# Tuning a minibinder against a BlaI/MecI/CopY family regulator

The starting design was a 69-residue, three-helix minibinder set against a BlaI/MecI/CopY family transcriptional regulator from Eubacteriales.

Target sequence: MAEIQLGVIEARYADMIWAHEPVTSSELVKMTAVEFNWKRTTAHNVLRRLIDKGLFRNENGVVTAVISRDEFYSMQSRQYVEDTFDGSLPAFLAAFMQGGKITADEAEEIRRMIDRAEE

Starting binder: SRRLRRLRREVEKMVRELKELLKKVPEDQGNFREVLQAMIDFAERSTDEQLEKVLDVFYLIAGFLIKKR

The binder's first helix lay along the target's Leu89, Pro90 and Leu93, and the following loop reached Met97 and Lys101. The second helix met the target from Ile102 to Glu118. The third touched both the target's Asp70 to Val81 stretch and hydrophobic residues including Phe92, Phe96 and Ile110.

All structures and outcomes here were computed, not measured. Each step altered the best design so far, called the baseline.

## Step 1: E17M and R69S

Binder Glu17 rested on target Pro90, while binder Arg69 touched target Phe96, hydrogen-bonded to Lys101's backbone and paired with Glu106. With E17M and R69S built in, the binder was predicted to be about as tight a partner, and the baseline stayed.

Met17 still met Pro90, but Ser69 made no lasting contact, suggesting that the terminal arginine's bonds were dispensable.

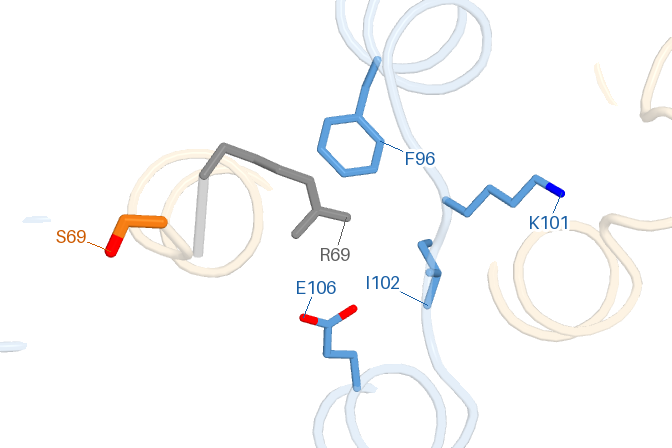
R69S, with the old side chain in gray, the new in orange, and target Phe96, Lys101 and Glu106 in blue. Dashes in these pictures mark polar contacts in a single prediction; only those that persist from model to model count as bonds in the text.

## Step 2: A38H and F58L

This step examined A38H, where the alanine grazed target Ile114, and F58L, where the phenylalanine lay against target Leu89. Predicted binding was essentially unaffected, and neither was kept.

His38 reached target Arg111, while Leu58 only brushed Leu89. A small gain and loss may have cancelled.

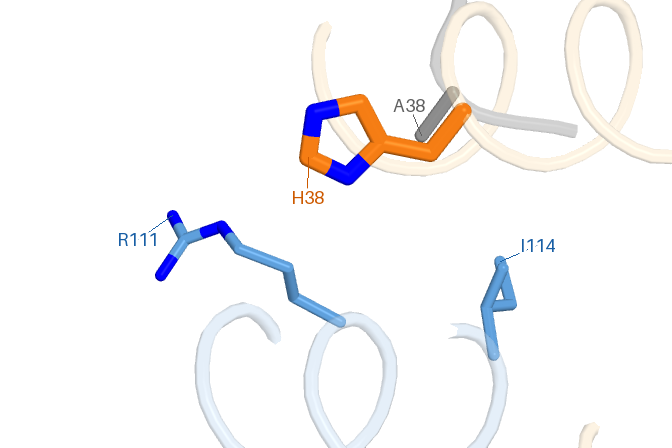
A38H beside target Arg111 and Ile114.

## Step 3: V35E and R45Y

Binder Val35 sat among target Ile102, Ala107 and Ile110, and binder Arg45 formed a salt bridge with target Glu118. As a result of V35E and R45Y, modelled affinity was neither gained nor lost, so the baseline stood.

Glu35 left Ile102 and paired with target Arg111, while Tyr45 found no steady partner. One salt bridge may have replaced another.

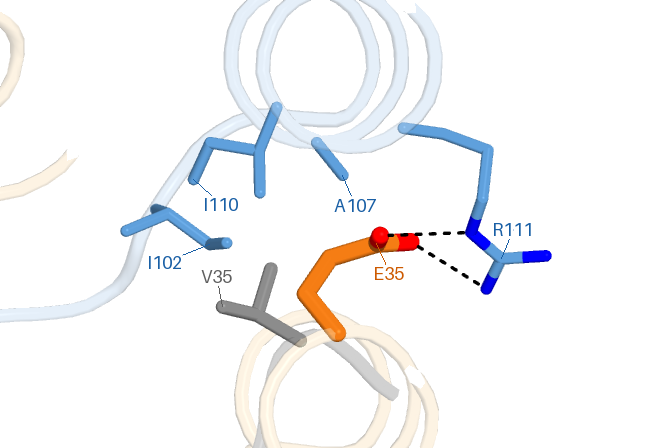
V35E among target Ile102, Ala107, Ile110 and Arg111.

## Step 4: Q29Y and D56E

Binder Gln29 hydrogen-bonded to the backbone of target Met97 and touched Lys101; binder Asp56 paired with target Arg78. Given Q29Y and D56E, the target was predicted to find the binder a tighter partner. This became the baseline.

Tyr29 lay against Met97 and Lys101. Glu56 made a backbone hydrogen bond with target Ser74, although it approached the target's acidic Asp70 and Glu71, and binder Glu10 took over Arg78. Either the aromatic packing or the rearranged polar contacts could have helped.

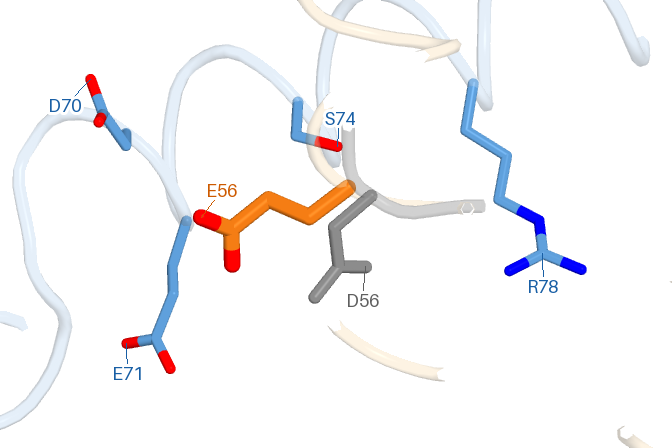
D56E with target Asp70, Glu71, Ser74 and Arg78.

## Step 5: E34L and R45L

E34L and R45L replaced binder residues that formed salt bridges with target Arg111 and Glu118, respectively. Computed binding was largely unaffected, and the baseline remained.

Neither leucine held on to the target. The bridges probably contributed little, as is common when water competes for charged groups.

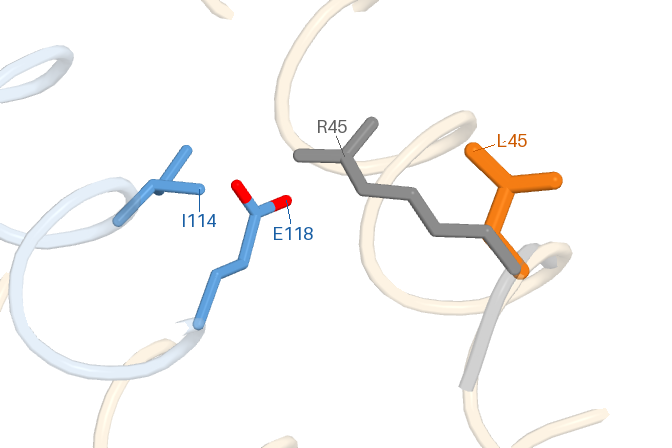
R45L near target Ile114 and Glu118.

## Step 6: M14F and R45H

Binder Met14 nestled against target Leu89 and Pro90, and binder Arg45 paired with target Glu118. With M14F and R45H, predicted affinity fell, and both were dropped.

Phe14 kept the same neighbors, while His45 lost the bridge. Losing that bridge had been tolerated twice, so the rigid ring may have fitted less well than flexible methionine, though it was not tested alone.

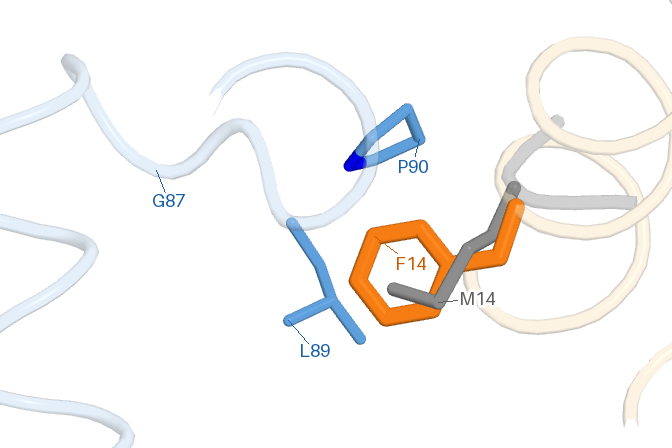
M14F beside target Gly87, Leu89 and Pro90.

## Step 7: E17L and Y59D

Binder Glu17 touched target Pro90, and binder Tyr59 spanned target Ser74, Ser77, Arg78, Val81 and Leu89. Engineering in E17L and Y59D made the binder a looser partner in the prediction, so the baseline held.

Leu17 stayed on Pro90. Asp59 hydrogen-bonded to Ser74 and paired with Arg78, but gave up Val81 and Leu89, and binder Glu10 lost its bridge. The new polar bonds may not have repaid the lost hydrophobic packing, though E17L could also have contributed.

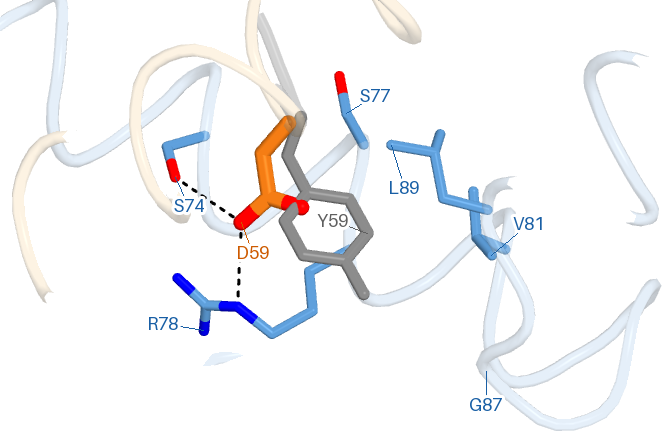
Y59D with target Ser74, Arg78, Val81 and Leu89.

## Step 8: E17Y

Here E17Y was examined alone, replacing the glutamate on target Pro90. Predicted binding was diminished, and the change was discarded.

Tyr17 still touched Pro90, but binder Leu18 no longer did, and binder Asn31 lost target Ala107. Since methionine had been tolerated in step 1, the bulky ring was a likelier problem than the missing charge.

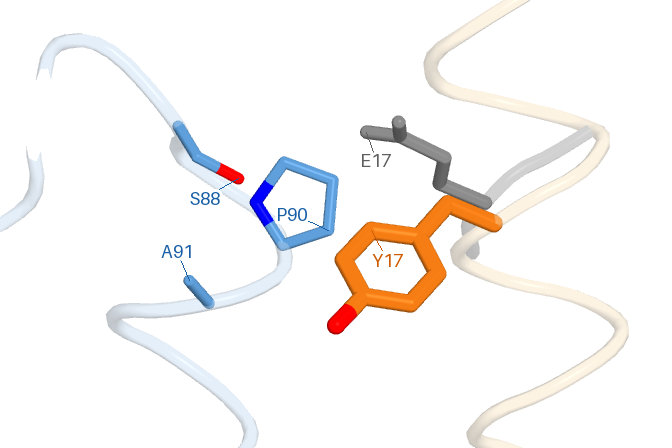
E17Y near target Ser88, Pro90 and Ala91.

## Step 9: L21M and F64Y

Binder Leu21 met target Leu93 and Ala94, while binder Phe64 lay across target Glu106, Glu109, Ile110 and Met113. L21M and F64Y brought no real gain or loss of computed affinity and were not retained.

Met21 picked up target Pro90 as binder Leu18 lost it, and Tyr64 kept the same neighbors. Both apparently did much the same job as before.

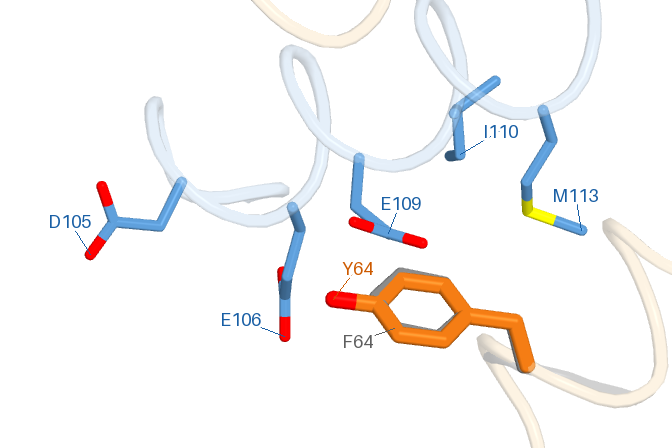
F64Y with target Glu106, Glu109, Ile110 and Met113.

## Step 10: L60H and G63L

Binder Leu60 contacted target Asp70, Tyr73 and Ser74, and binder Gly63 made a backbone hydrogen bond to target Ser77. With L60H and G63L installed, the binder was predicted to be a looser partner, and the baseline stayed.

Leu63 reached Tyr73 and Ser77, but His60 only skimmed the target, and binder Glu56, Val57 and Tyr59 each lost a contact. The pair may have unseated this part of the third helix.

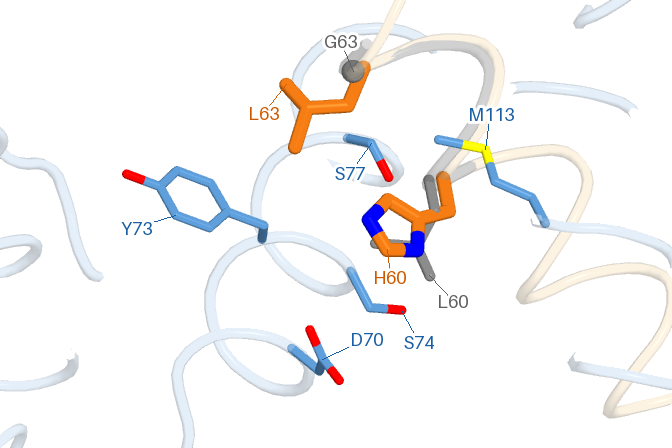
L60H and G63L with target Asp70, Tyr73, Ser74 and Ser77.

## Step 11: G63F

This step examined G63F alone, at the glycine bonded to target Ser77. Predicted binding was enhanced, and Phe63 joined the baseline.

The ring settled against target Tyr73, while binder Leu60 traded Tyr73 for target Met113. Aromatic packing plausibly outweighed the lost hydrogen bond, and replacing glycine may also have steadied the helix.

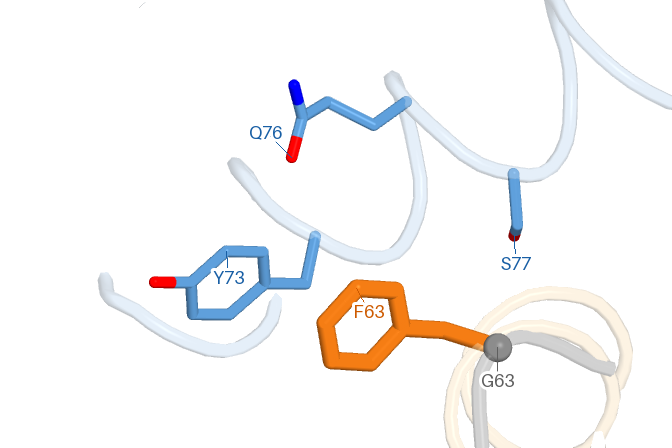
G63F beside target Tyr73, Gln76 and Ser77.

## Step 12: Y29N and R69Q

Binder Tyr29 touched target Met97 and Lys101; binder Arg69 touched target Phe96 and paired with Glu106. After Y29N and R69Q, modelled affinity was about level, and neither was adopted.

Asn29 retained only Lys101, and Gln69 had no stable contact. This cast doubt on the tyrosine ring as the source of step 4's gain.

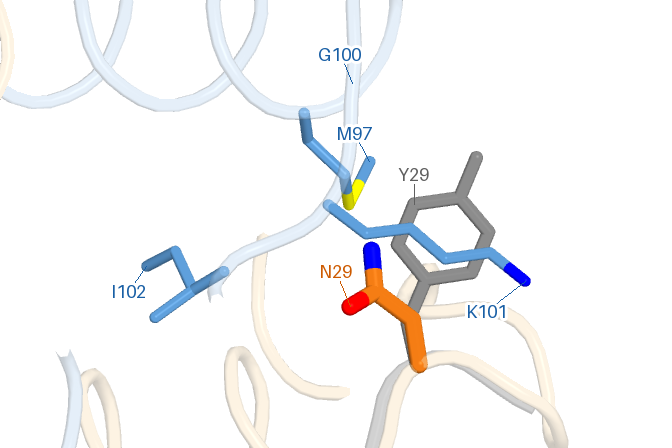
Y29N near target Met97, Gly100 and Lys101.

## Step 13: F64L and R69Q

R69Q returned, at the arginine beside target Phe96 and Glu106, along with F64L, at the ring spanning target Glu106, Glu109, Ile110 and Met113. The target was predicted to find this an essentially unchanged partner, so the baseline stood.

Leu64 kept only Glu109, and Gln69 touched Phe96. New packing by binder Val35 and Leu60 may have compensated.

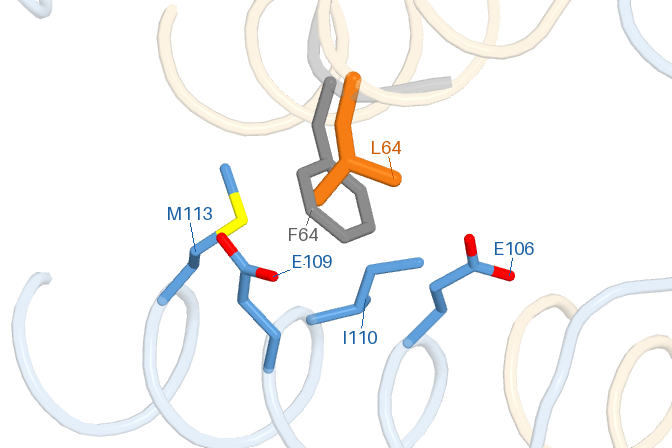
F64L with target Glu106, Glu109, Ile110 and Met113.

## Step 14: L21F

Next came L21F, at the leucine resting on target Leu93 and Ala94. Computed binding was little affected, and leucine stayed.

Phe21 additionally reached target Met97, but binder Met14 lost target Pro90 and binder Met39 lost target Leu93. The larger side chain seemed merely to redistribute packing.

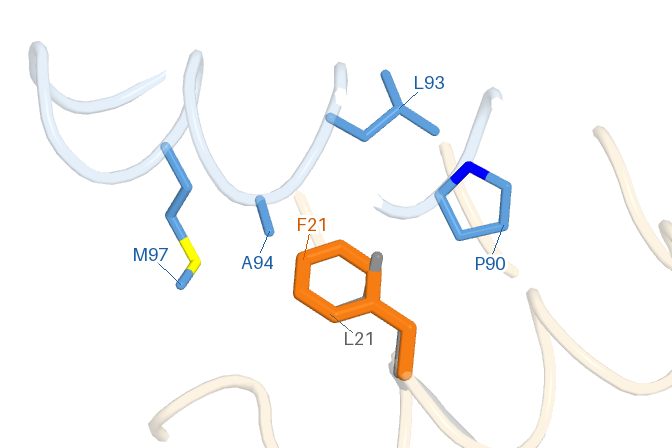
L21F among target Pro90, Leu93, Ala94 and Met97.

## Step 15: F58L and K68L

Binder Phe58 leaned on target Leu89, and binder Lys68 on target Glu106. As a result of F58L and K68L, predicted affinity was gained, and both entered the baseline.

Leu58 only grazed Leu89, and Leu68 stayed on Glu106, which hardly explained the gain. Elsewhere, binder Glu17 formed a hydrogen bond with target Ser88 and binder Tyr29 reached target Gly100, so the binder may have settled differently.

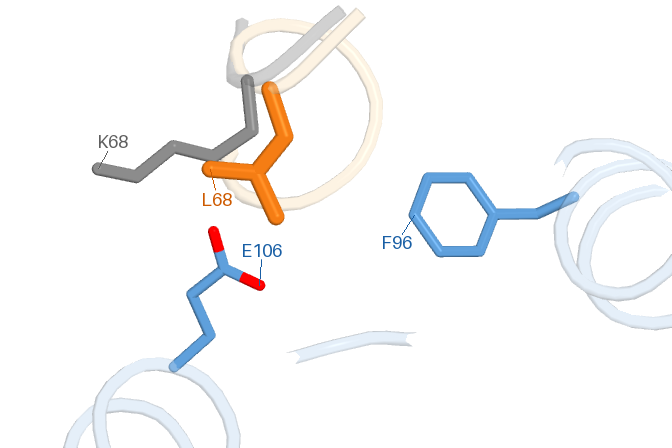
K68L beside target Phe96 and Glu106.

## Step 16: Y59F

Binder Tyr59 lay against target Ser74, Arg78, Val81 and Leu89, with a backbone hydrogen bond to Ser77. With Y59F, the binder was predicted to be an equivalent partner, and the baseline kept tyrosine.

Phe59 preserved all those contacts, implying that the hydroxyl added little.

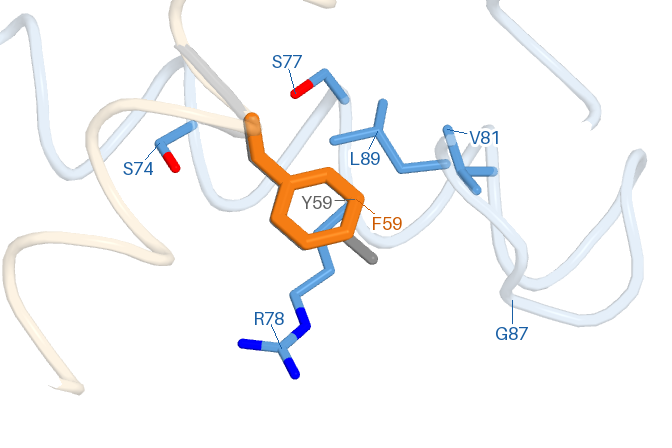
Y59F with target Ser74, Ser77, Arg78, Val81 and Leu89.

## Step 17: N31P and V57F

Binder Asn31 hydrogen-bonded to the backbone of target Ile102 and touched Thr103 and Ala104; binder Val57 met target Ile114 and Ala117. When N31P and V57F were examined, predicted binding was greatly diminished, and both were rejected.

Pro31 lost Ile102, Phe57 lost Ile114, and binder Pro26 and Asp28 released target Met97 and Lys101. Proline cannot donate a hydrogen bond and may have reshaped the neighboring loop, while phenylalanine may have been too large for valine's place.

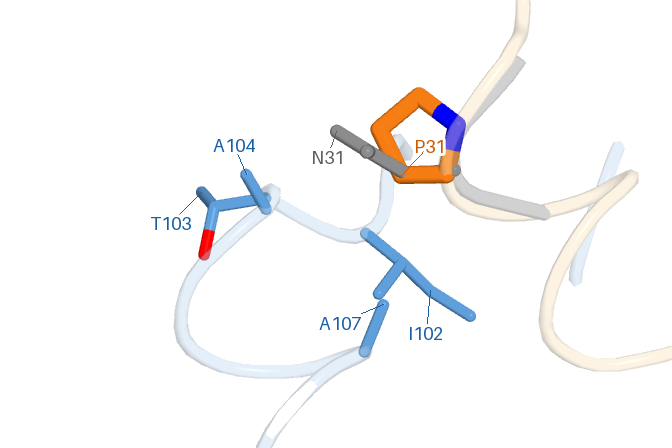
N31P near target Ile102, Thr103 and Ala104.

## Step 18: R45L and L60P

Binder Arg45 paired with target Glu118, and binder Leu60 touched target Asp70 and Met113. As a result of R45L and L60P, a great deal of predicted affinity was lost, and the baseline held.

Leu45 had no lasting contact, and Pro60 touched only target Ser74. R45L had been tolerated in step 5, making proline the likelier cause, since it breaks a helix's backbone hydrogen bonding.

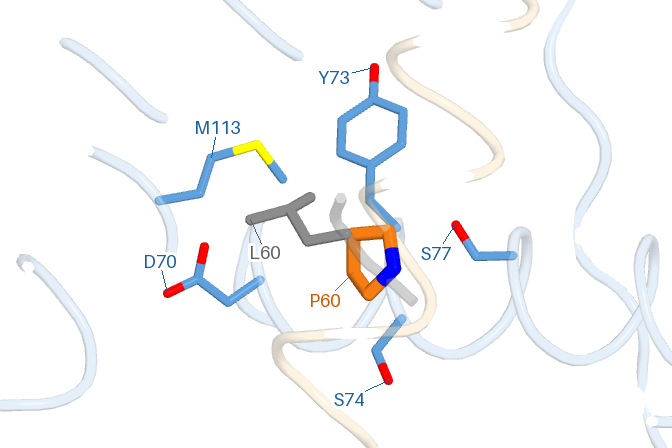
L60P with target Asp70, Ser74 and Met113.

## The final design

The best design came from step 15 and carried Q29Y, D56E, F58L, G63F and K68L. Its predicted binding was far better than the starting design's, and its interface was modelled with confidence.

Final binder: SRRLRRLRREVEKMVRELKELLKKVPEDYGNFREVLQAMIDFAERSTDEQLEKVLEVLYLIAFFLIKLR

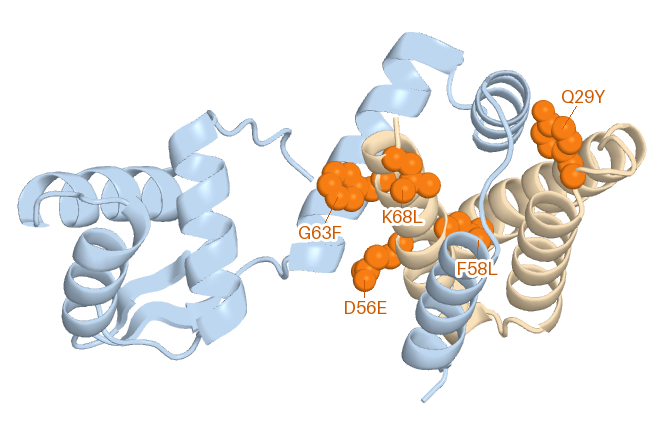
The final complex, with the target in pale blue, the binder in pale orange and side chains that differ from the start as orange spheres.

## What this target wants from a binder

The predictions favored a broad hydrophobic interface. Binder Met14, Leu18 and Leu21 covered the target's Leu89 to Ala94 patch. Binder Phe32, Leu65 and Ile66 met target Phe92 or Phe96, and binder Phe42, Val57 and Ile61 gathered around target Ile114, though many of these positions were never varied.

The clearest preference was for phenylalanine at binder position 63, against target Tyr73. Either tyrosine or phenylalanine served at binder position 59. Paired changes supported, less directly, the binder's flexible Met14, hydrogen-bonding Asn31, compact Val57 and aliphatic Leu60, along with Tyr29 plus Glu56 and Leu58 plus Leu68. Salt bridges from binder positions 34, 45 and 69 appeared optional.

The predictions disfavored tyrosine at binder position 17 and, within paired changes, a ring at 14, aspartate at 59 and histidine at 60. They were least favorable to the designs with proline at 60, or with proline at 31 alongside a bulky residue at 57.